# Substitutions in a minibinder against an EAL domain

The binder covered a mostly helical surface on an EAL domain-containing protein from Alphaproteobacteria. A strip of leucines, isoleucines and a cysteine ran through the middle, bordered by charged side chains and flanked by a phenylalanine patch and a leucine-methionine patch.

Target sequence: MIAQADLGLLDGFERALINGRLRMAYQPKISLRDGQLKRVEALVRWDDPEMGAISPARFVPLAEKHGLIDQLTQWGLRTTLRQWLAWRELGLDTCLAFNISALSLDQLDFPDLVERMCRALEVPPDRLVLELTEGATQPLIKLMDTLTRIRIKGIGLAIDDFGVGYSTLMQLRQLPFTELKIDRFFIEDAPHSDDSALIIKCIIDLAHGLGLTVTAEGVETGEQLLLLRSLGCDVAQGFFLAKALTPDALPGWIEEWQGRWEKLIEEEEPELLVRARGRM

Starting binder, 70 residues: GRSRELRAELDRWLAVIGDEFIELVGEDASEDEVLEYLEEFFGPDTDPEALEMYREAVREAVRRRRAAAQ

Predicted starting complex, target first:
Amino acid sequence: MIAQADLGLLDGFERALINGRLRMAYQPKISLRDGQLKRVEALVRWDDPEMGAISPARFVPLAEKHGLIDQLTQWGLRTTLRQWLAWRELGLDTCLAFNISALSLDQLDFPDLVERMCRALEVPPDRLVLELTEGATQPLIKLMDTLTRIRIKGIGLAIDDFGVGYSTLMQLRQLPFTELKIDRFFIEDAPHSDDSALIIKCIIDLAHGLGLTVTAEGVETGEQLLLLRSLGCDVAQGFFLAKALTPDALPGWIEEWQGRWEKLIEEEEPELLVRARGRM
Amino acid sequence: GRSRELRAELDRWLAVIGDEFIELVGEDASEDEVLEYLEEFFGPDTDPEALEMYREAVREAVRRRRAAAQ
Repeated sequence: MIAQADLGLLDGFERALINGRLRMAYQPKISLRDGQLKRVEALVRWDDPEMGAISPARFVPLAEKHGLIDQLTQWGLRTTLRQWLAWRELGLDTCLAFNISALSLDQLDFPDLVERMCRALEVPPDRLVLELTEGATQPLIKLMDTLTRIRIKGIGLAIDDFGVGYSTLMQLRQLPFTELKIDRFFIEDAPHSDDSALIIKCIIDLAHGLGLTVTAEGVETGEQLLLLRSLGCDVAQGFFLAKALTPDALPGWIEEWQGRWEKLIEEEEPELLVRARGRM
Repeated sequence: GRSRELRAELDRWLAVIGDEFIELVGEDASEDEVLEYLEEFFGPDTDPEALEMYREAVREAVRRRRAAAQ
């Protein structure tokens, strides 16, 4: 019964790859220092004519299990890189974050493939960050050569969904990540939980000691955003800023967000806003 | 509930960090040697309260290792 539902979903997914029913949406990440857009995270979406919107949490694991993850990754990377060019034509020069499966890193030529795609589309490699989930960290130590080759080519690396109690300080020190993402579990209650705020502060300080920038995900309130800024977090993402956007909506969101940022900083720290305006 | 879970997670994470700092410096390092490394690792911009928590984590890890060696 579960296997029959999976077979129907898998067949639909294979057709979606062929028929162009997949698309990318883009979620902004902003710098907590100055409120500027830091990068956008490309997020795959599948809208099936009969089943409606289908969550990536349902179809990405099936793509992994049934050998379609490489096709999905190549389609997603190409689509995202082309979208960067379209934004660049409009004068928007942002960075991209793209989620990859550890299964794609098992291929020895994957770093060369990504570099060739960037070169063919004339996207500088330093405009791309590849994001990997913490649940693959232990296998990721076995992929050090591949990750190092990605970094040598100028492509960034982020470890996603990092959790407290993680026993991989030695591994993070050895692996060539440039960014660490704090799980929404810790962000949710932070304004009202001294323990959550303390854990976040500890994670930020540890990451900075390793030379990593820190992104907090799942930011849903201005109170959470301002707390994260006060704790030294570098970047924020979440519904308070935006849900994932269509490509056409990004320029308008950037203008709207700047007004929201200025108002938020003025209300919290009027003296700090005066200094920030002097620099702008 | 969530508050107890978060406190337990923080305590476990600090214990792991203390042990890993000892491993980074060397199993035979003195407590002072590990604390000196920790100060260099975090640098001058680290929050003093967070730094003290990491120092205490190192002291507790040293104490645990001494007890286990008996």

All structures and outcomes here were computed rather than measured, so read every effect on binding as a prediction. Each mutant was built on and compared with the incumbent, the best design up to that point.

## E9V and L24T

In the binder's first helix, E9 had no steady partner, while L24 lay against target L169, M170 and R173. With both substitutions, the binder was predicted to be on par with the incumbent, which stayed. V9 reached target F186 and I199, and T24 traded its packing for a hydrogen bond to R173. A gain may have offset a loss, or neither may have mattered much.

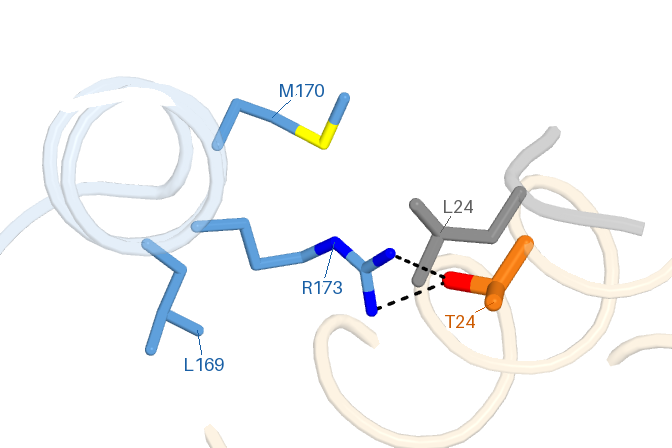
L24T beside target L169, M170 and R173, with the old side chain gray, the new one orange and target residues blue. Only one of the repeated predictions is pictured each time, with dashes for its possible hydrogen bonds; the text counts only contacts that most of the models share.

## Y54W

Binder Y54, in the third helix, touched target C202 and hydrogen-bonded to its backbone. Upon Y54W, the modelled complex formed about as readily, so tyrosine stayed. Tryptophan kept the packing without the hydrogen bond, suggesting that the bond was dispensable.

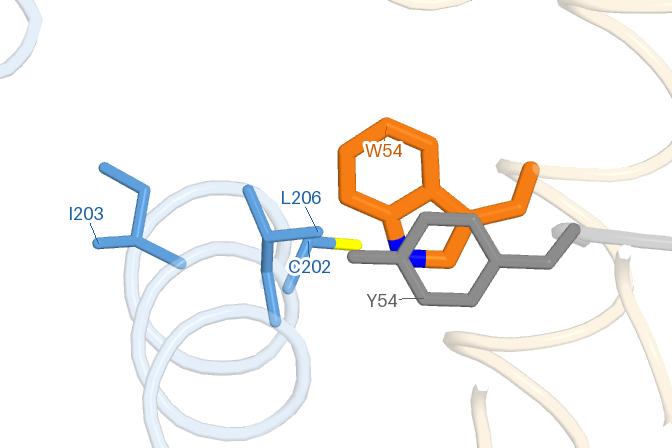
Y54W with target C202, I203 and L206.

## F41V

Binder F41, in the second helix, covered target L206, G209 and L210. Introducing F41V left predicted binding steady and the incumbent in place. Valine hardly reached those residues, so the ring's contacts apparently contributed little.

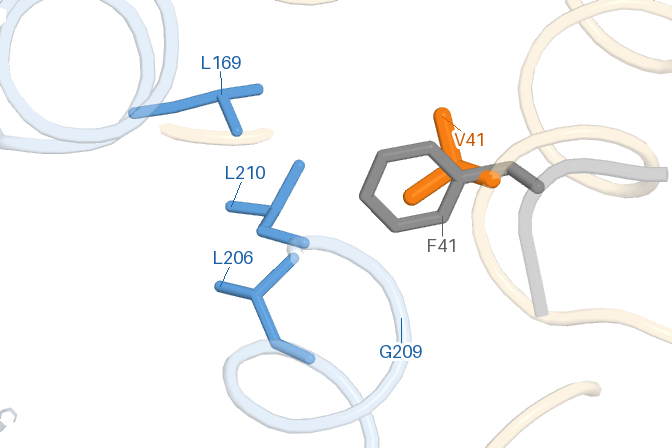
F41V with target L169, L206, G209 and L210.

## W13Y

Binder W13, in the first helix, rested on target C202, I203 and L206. Predicted binding by the W13Y mutant surpassed the incumbent's, and it took over. Tyrosine kept I203 and reached target F162, while binder E5 and E9 met target F185 and binder F21 met L206. The smaller ring may have let the helix settle more snugly.

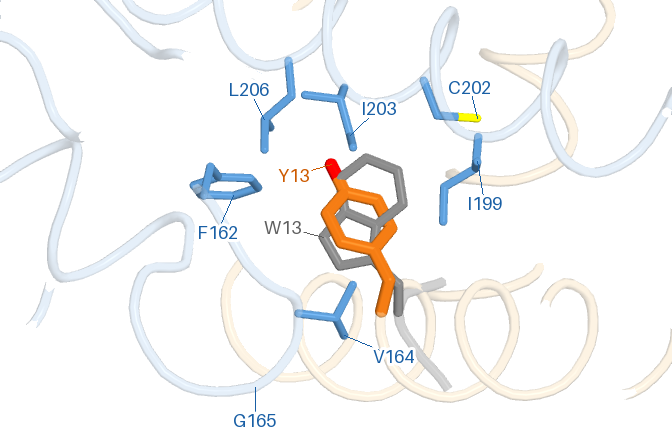
W13Y with target residues including F162, C202, I203 and L206.

## L6Y

Early in the first helix, binder L6 leaned on target F185. Following L6Y, the complex was predicted to be more stable, and the substitution was kept. Tyrosine contacted target F185, F186, D189, S193 and S196, hydrogen-bonding to D189 and the F185 backbone. A ring with a polar tip plausibly suited this part aromatic, part polar site.

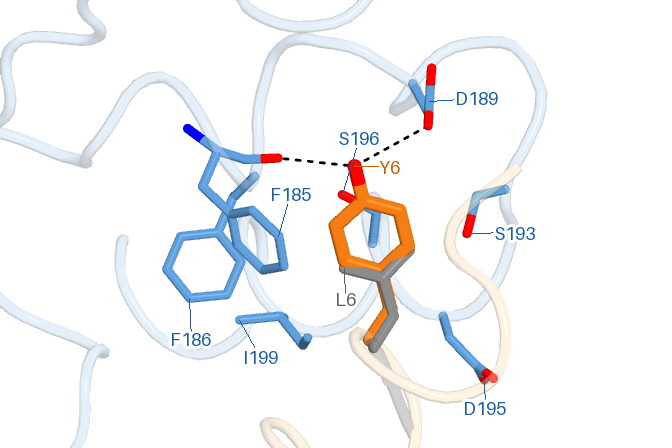
L6Y with target residues including F185, F186, D189 and S196.

## F41L

Binder F41 now touched target L169 as well as L206, G209 and L210. The F41L mutant was expected to bind about the same and was not kept. Leucine held only G209 and L210, again suggesting that the ring was optional.

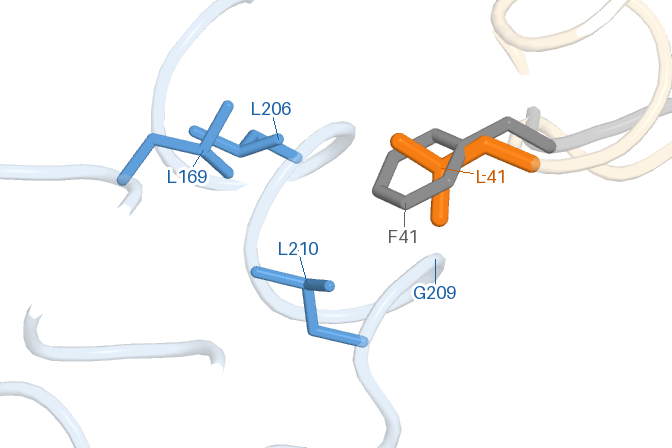
F41L with target L169, L206, G209 and L210.

## Y54L

Binder Y54 still lay on target C202 and bonded to its backbone. Y54L made for a far poorer predicted binder and was dropped. Leucine still touched C202, but contacts shifted along the first helix, and binder Y6 lost its hydrogen bonds. Since tryptophan had been tolerated, aromatic bulk at 54 may have kept the binder seated.

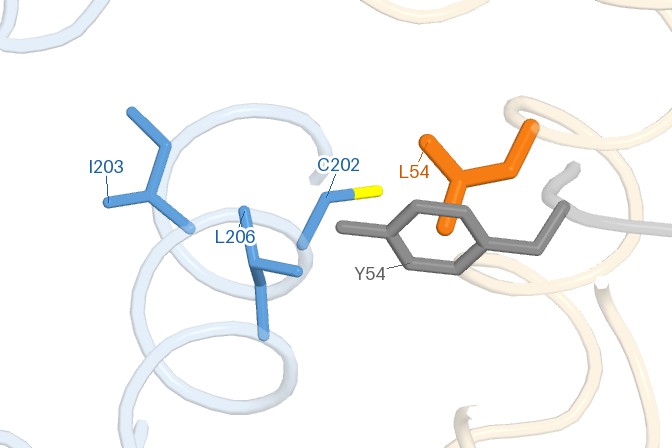
Y54L with target C202, I203 and L206.

## F42L

Binder F42, in the second helix, sat against target D205 and L206. With F42L, the complex was predicted to form as readily, and the incumbent stood. Leucine only grazed those residues, so close packing there seemed unnecessary.

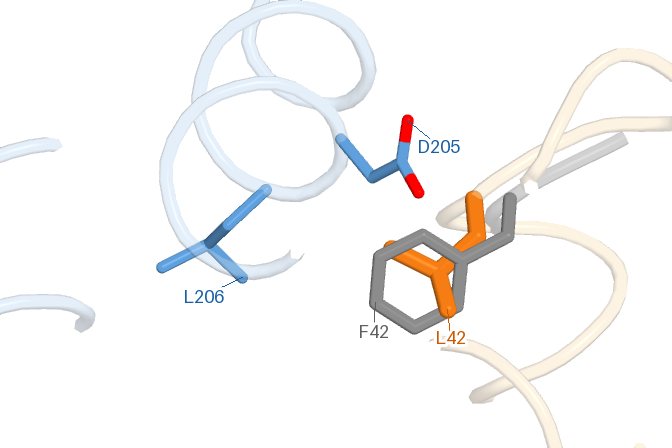
F42L with target D205 and L206.

## D47P

Binder D47, in the loop before the third helix, contacted target K201. Introducing proline gave much looser predicted binding, so aspartate stayed. The mutant could not be placed reliably on the target, leaving no contacts to interpret. Proline may have distorted the loop, besides removing a negative charge near the lysine.

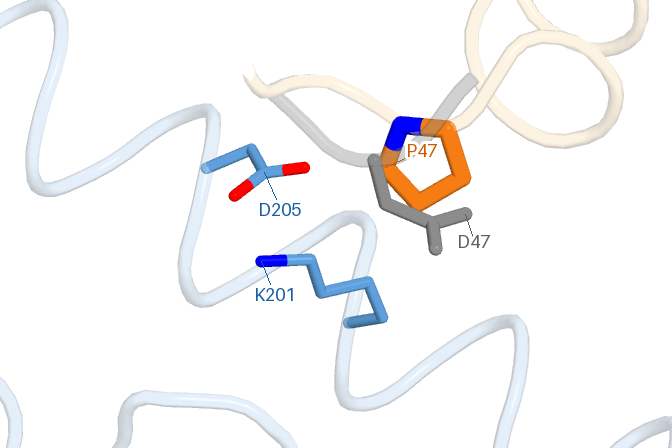
D47P with target K201 and D205.

## E20L and F41H

Binder E20, in the first helix, lay across target T168, L169 and M170, hydrogen-bonding to T168 and the L169 backbone. Binder F41 covered target L169, L206, G209 and L210. Predicted binding by the double mutant trailed the incumbent's badly, and it was discarded. No trustworthy bound structure emerged. Lost hydrogen bonds or a polar histidine on a greasy patch could each have been responsible.

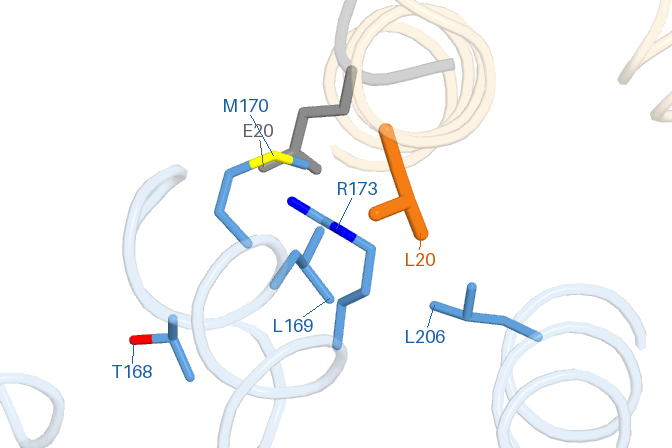
E20L with target residues including T168, L169 and M170.

## T46A

Binder loop residue T46 pressed on target D205. After T46A, the complex was computed to be more stable, making this the incumbent. Alanine scarcely brushed D205 and no new contacts appeared, so the contacts did not explain the gain. Less crowding was one possibility.

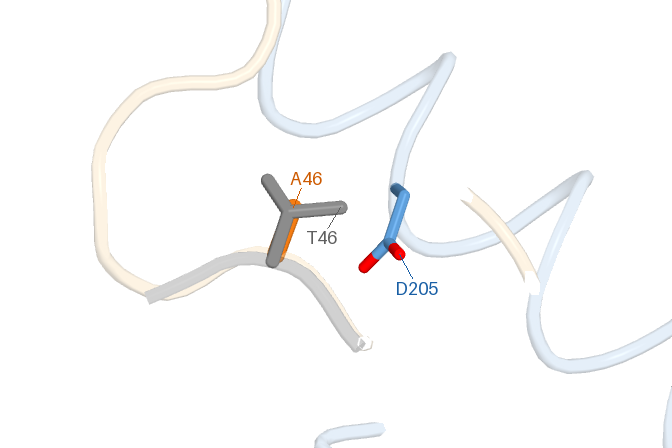
T46A with target D205.

## A46L

Binder A46 made only glancing contact with target D205. As for the A46L mutant, it was predicted to bind far worse, and alanine stayed. Leucine restored packing on D205, but binder Y13 shifted from target F162 and I203 to C202, and binder F21 lost target L206. Bulk in this loop probably disturbed the fit elsewhere.

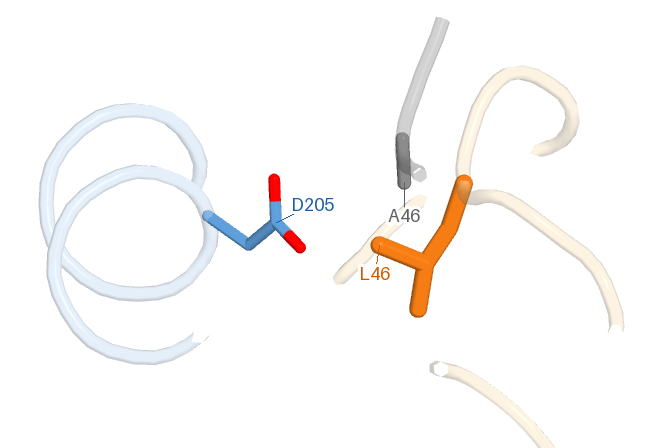
A46L with target D205.

## Y13F

Binder Y13 nestled against target F162, I199 and I203. Y13F gave a binder predicted to match the incumbent, so tyrosine remained. Phenylalanine contacted target L206 instead. The advantage over tryptophan therefore seemed to lie in ring size more than in the hydroxyl.

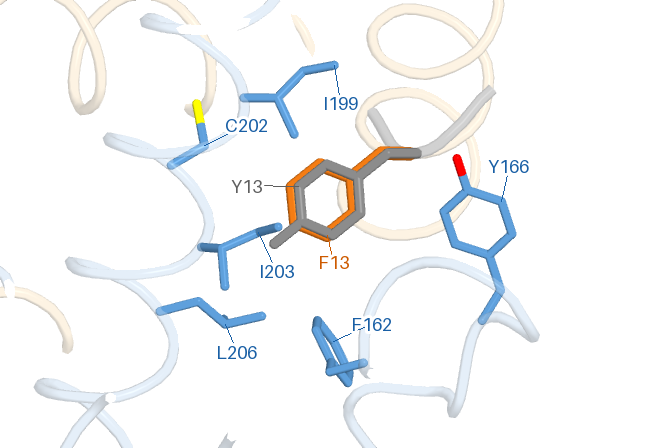
Y13F with target residues including F162, I199, I203 and L206.

## R2N and Y6W

Near the binder's N-terminus, R2 touched target F185 and formed a salt bridge with E188. Binder Y6 bonded to the F185 backbone amid target F186, D189, S193, D195 and S196. Upon both substitutions, the modelled complex formed far less readily, and neither was kept. N2 had no lasting contact. W6 bonded to D189 but lost the backbone bond and S193. The missing salt bridge, the larger ring or both could have been at fault.

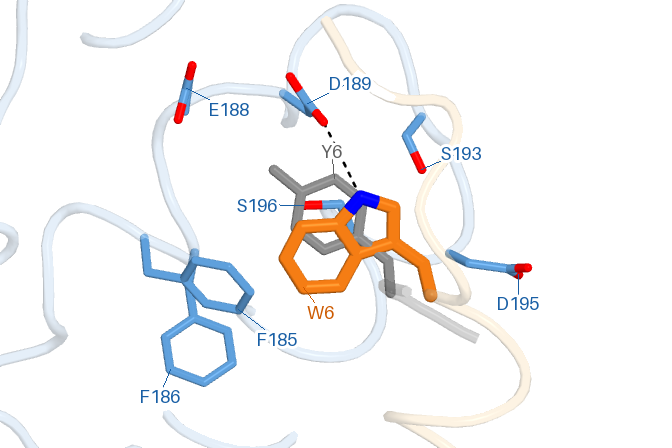
Y6W with target residues including F185, F186, D189 and S193.

## F42L and M53A

Binder F42 rested on target D205 and L206, and binder M53, in the third helix, on target L198 and C202. Introducing both substitutions gave tighter predicted binding, and both were carried forward. L42 kept only D205 and A53 only L198, while binder E20 gained a hydrogen bond to the target M170 backbone. Smaller side chains may have allowed a closer fit. F42L had been neutral in an earlier incumbent, which hinted at M53A or the combination, but M53A was never tried alone.

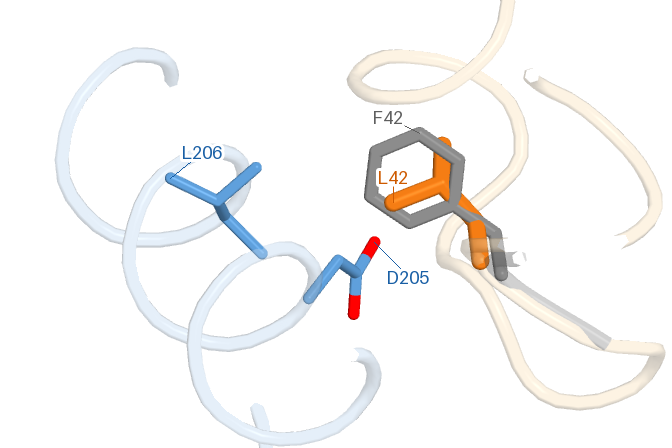
F42L, made alongside M53A, with target D205 and L206.

## E20I

Binder E20 now hydrogen-bonded to target T168 and the backbones of L169 and M170. Predicted binding by the E20I mutant fell far behind the incumbent's, so glutamate stayed. Isoleucine still touched L169 and M170 but made none of those bonds, and binder F21 lost target L206. Hydrophobic contact apparently could not replace the polar anchoring.

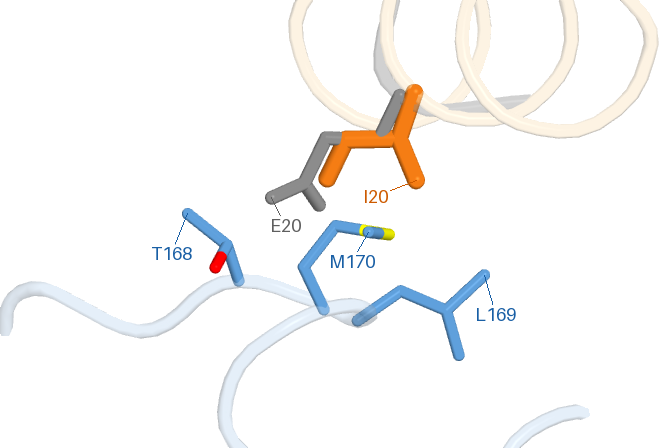
E20I with target T168, L169 and M170.

## F21W and A53W

Binder F21, in the first helix, bridged target L169 and L206, and binder A53 touched target L198. Following both substitutions, the complex was predicted to be much less stable, and the incumbent held. W21 kept its partners and W53 added target C202, yet binder Y6 lost its bond to D189, Y13 its contact with I203, and E20 its bond to M170. Either tryptophan could have wedged the surfaces apart.

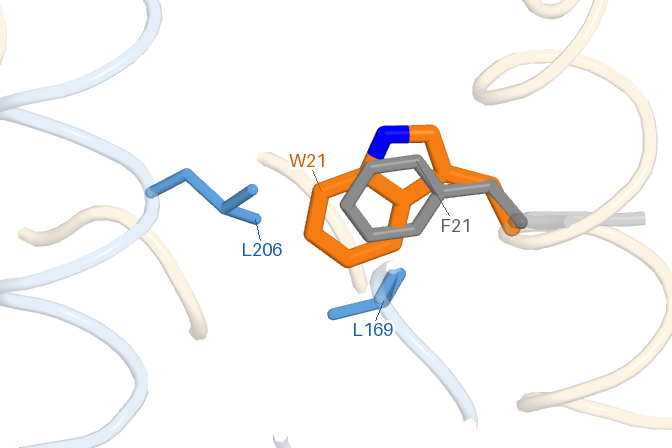
F21W with target L169 and L206.

## L6Y, W13Y, F42L, T46A and M53A together

The best design carried these five substitutions. It was predicted to bind far better than the start, with a confidently modelled interface.

Final sequence: GRSREYRAELDRYLAVIGDEFIELVGEDASEDEVLEYLEEFLGPDADPEALEAYREAVREAVRRRRAAAQ

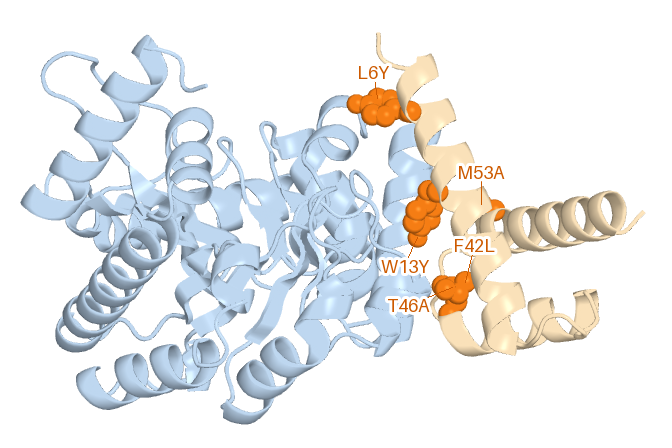
The final complex, with the target pale blue, the binder pale orange and side chains that differ from the start as orange spheres.

## What this target wants from a binder

The predictions favored an interface carried largely by the binder's first helix: tyrosine at 6 for the mixed site around target F185 and D189, a single aromatic ring at 13 for the hydrophobic strip, and glutamate at 20 to hydrogen-bond with target T168 through M170. Elsewhere on the binder they favored a large aromatic at 54 over target C202, alanine at 46, and alanine at 53 paired with leucine at 42. The best design also retained R2 and D47 beside target E188 and K201, respectively. Binder position 41 tolerated smaller hydrophobic residues.

The predictions argued against isoleucine at binder position 20, leucine at 46 or 54, and proline at 47. They also disfavored E20L with F41H, R2N with Y6W, and F21W with A53W, though blame within those pairs remained unresolved. Overall, they favored side chains that preserved the first helix's contacts over bulkier ones that added contacts elsewhere.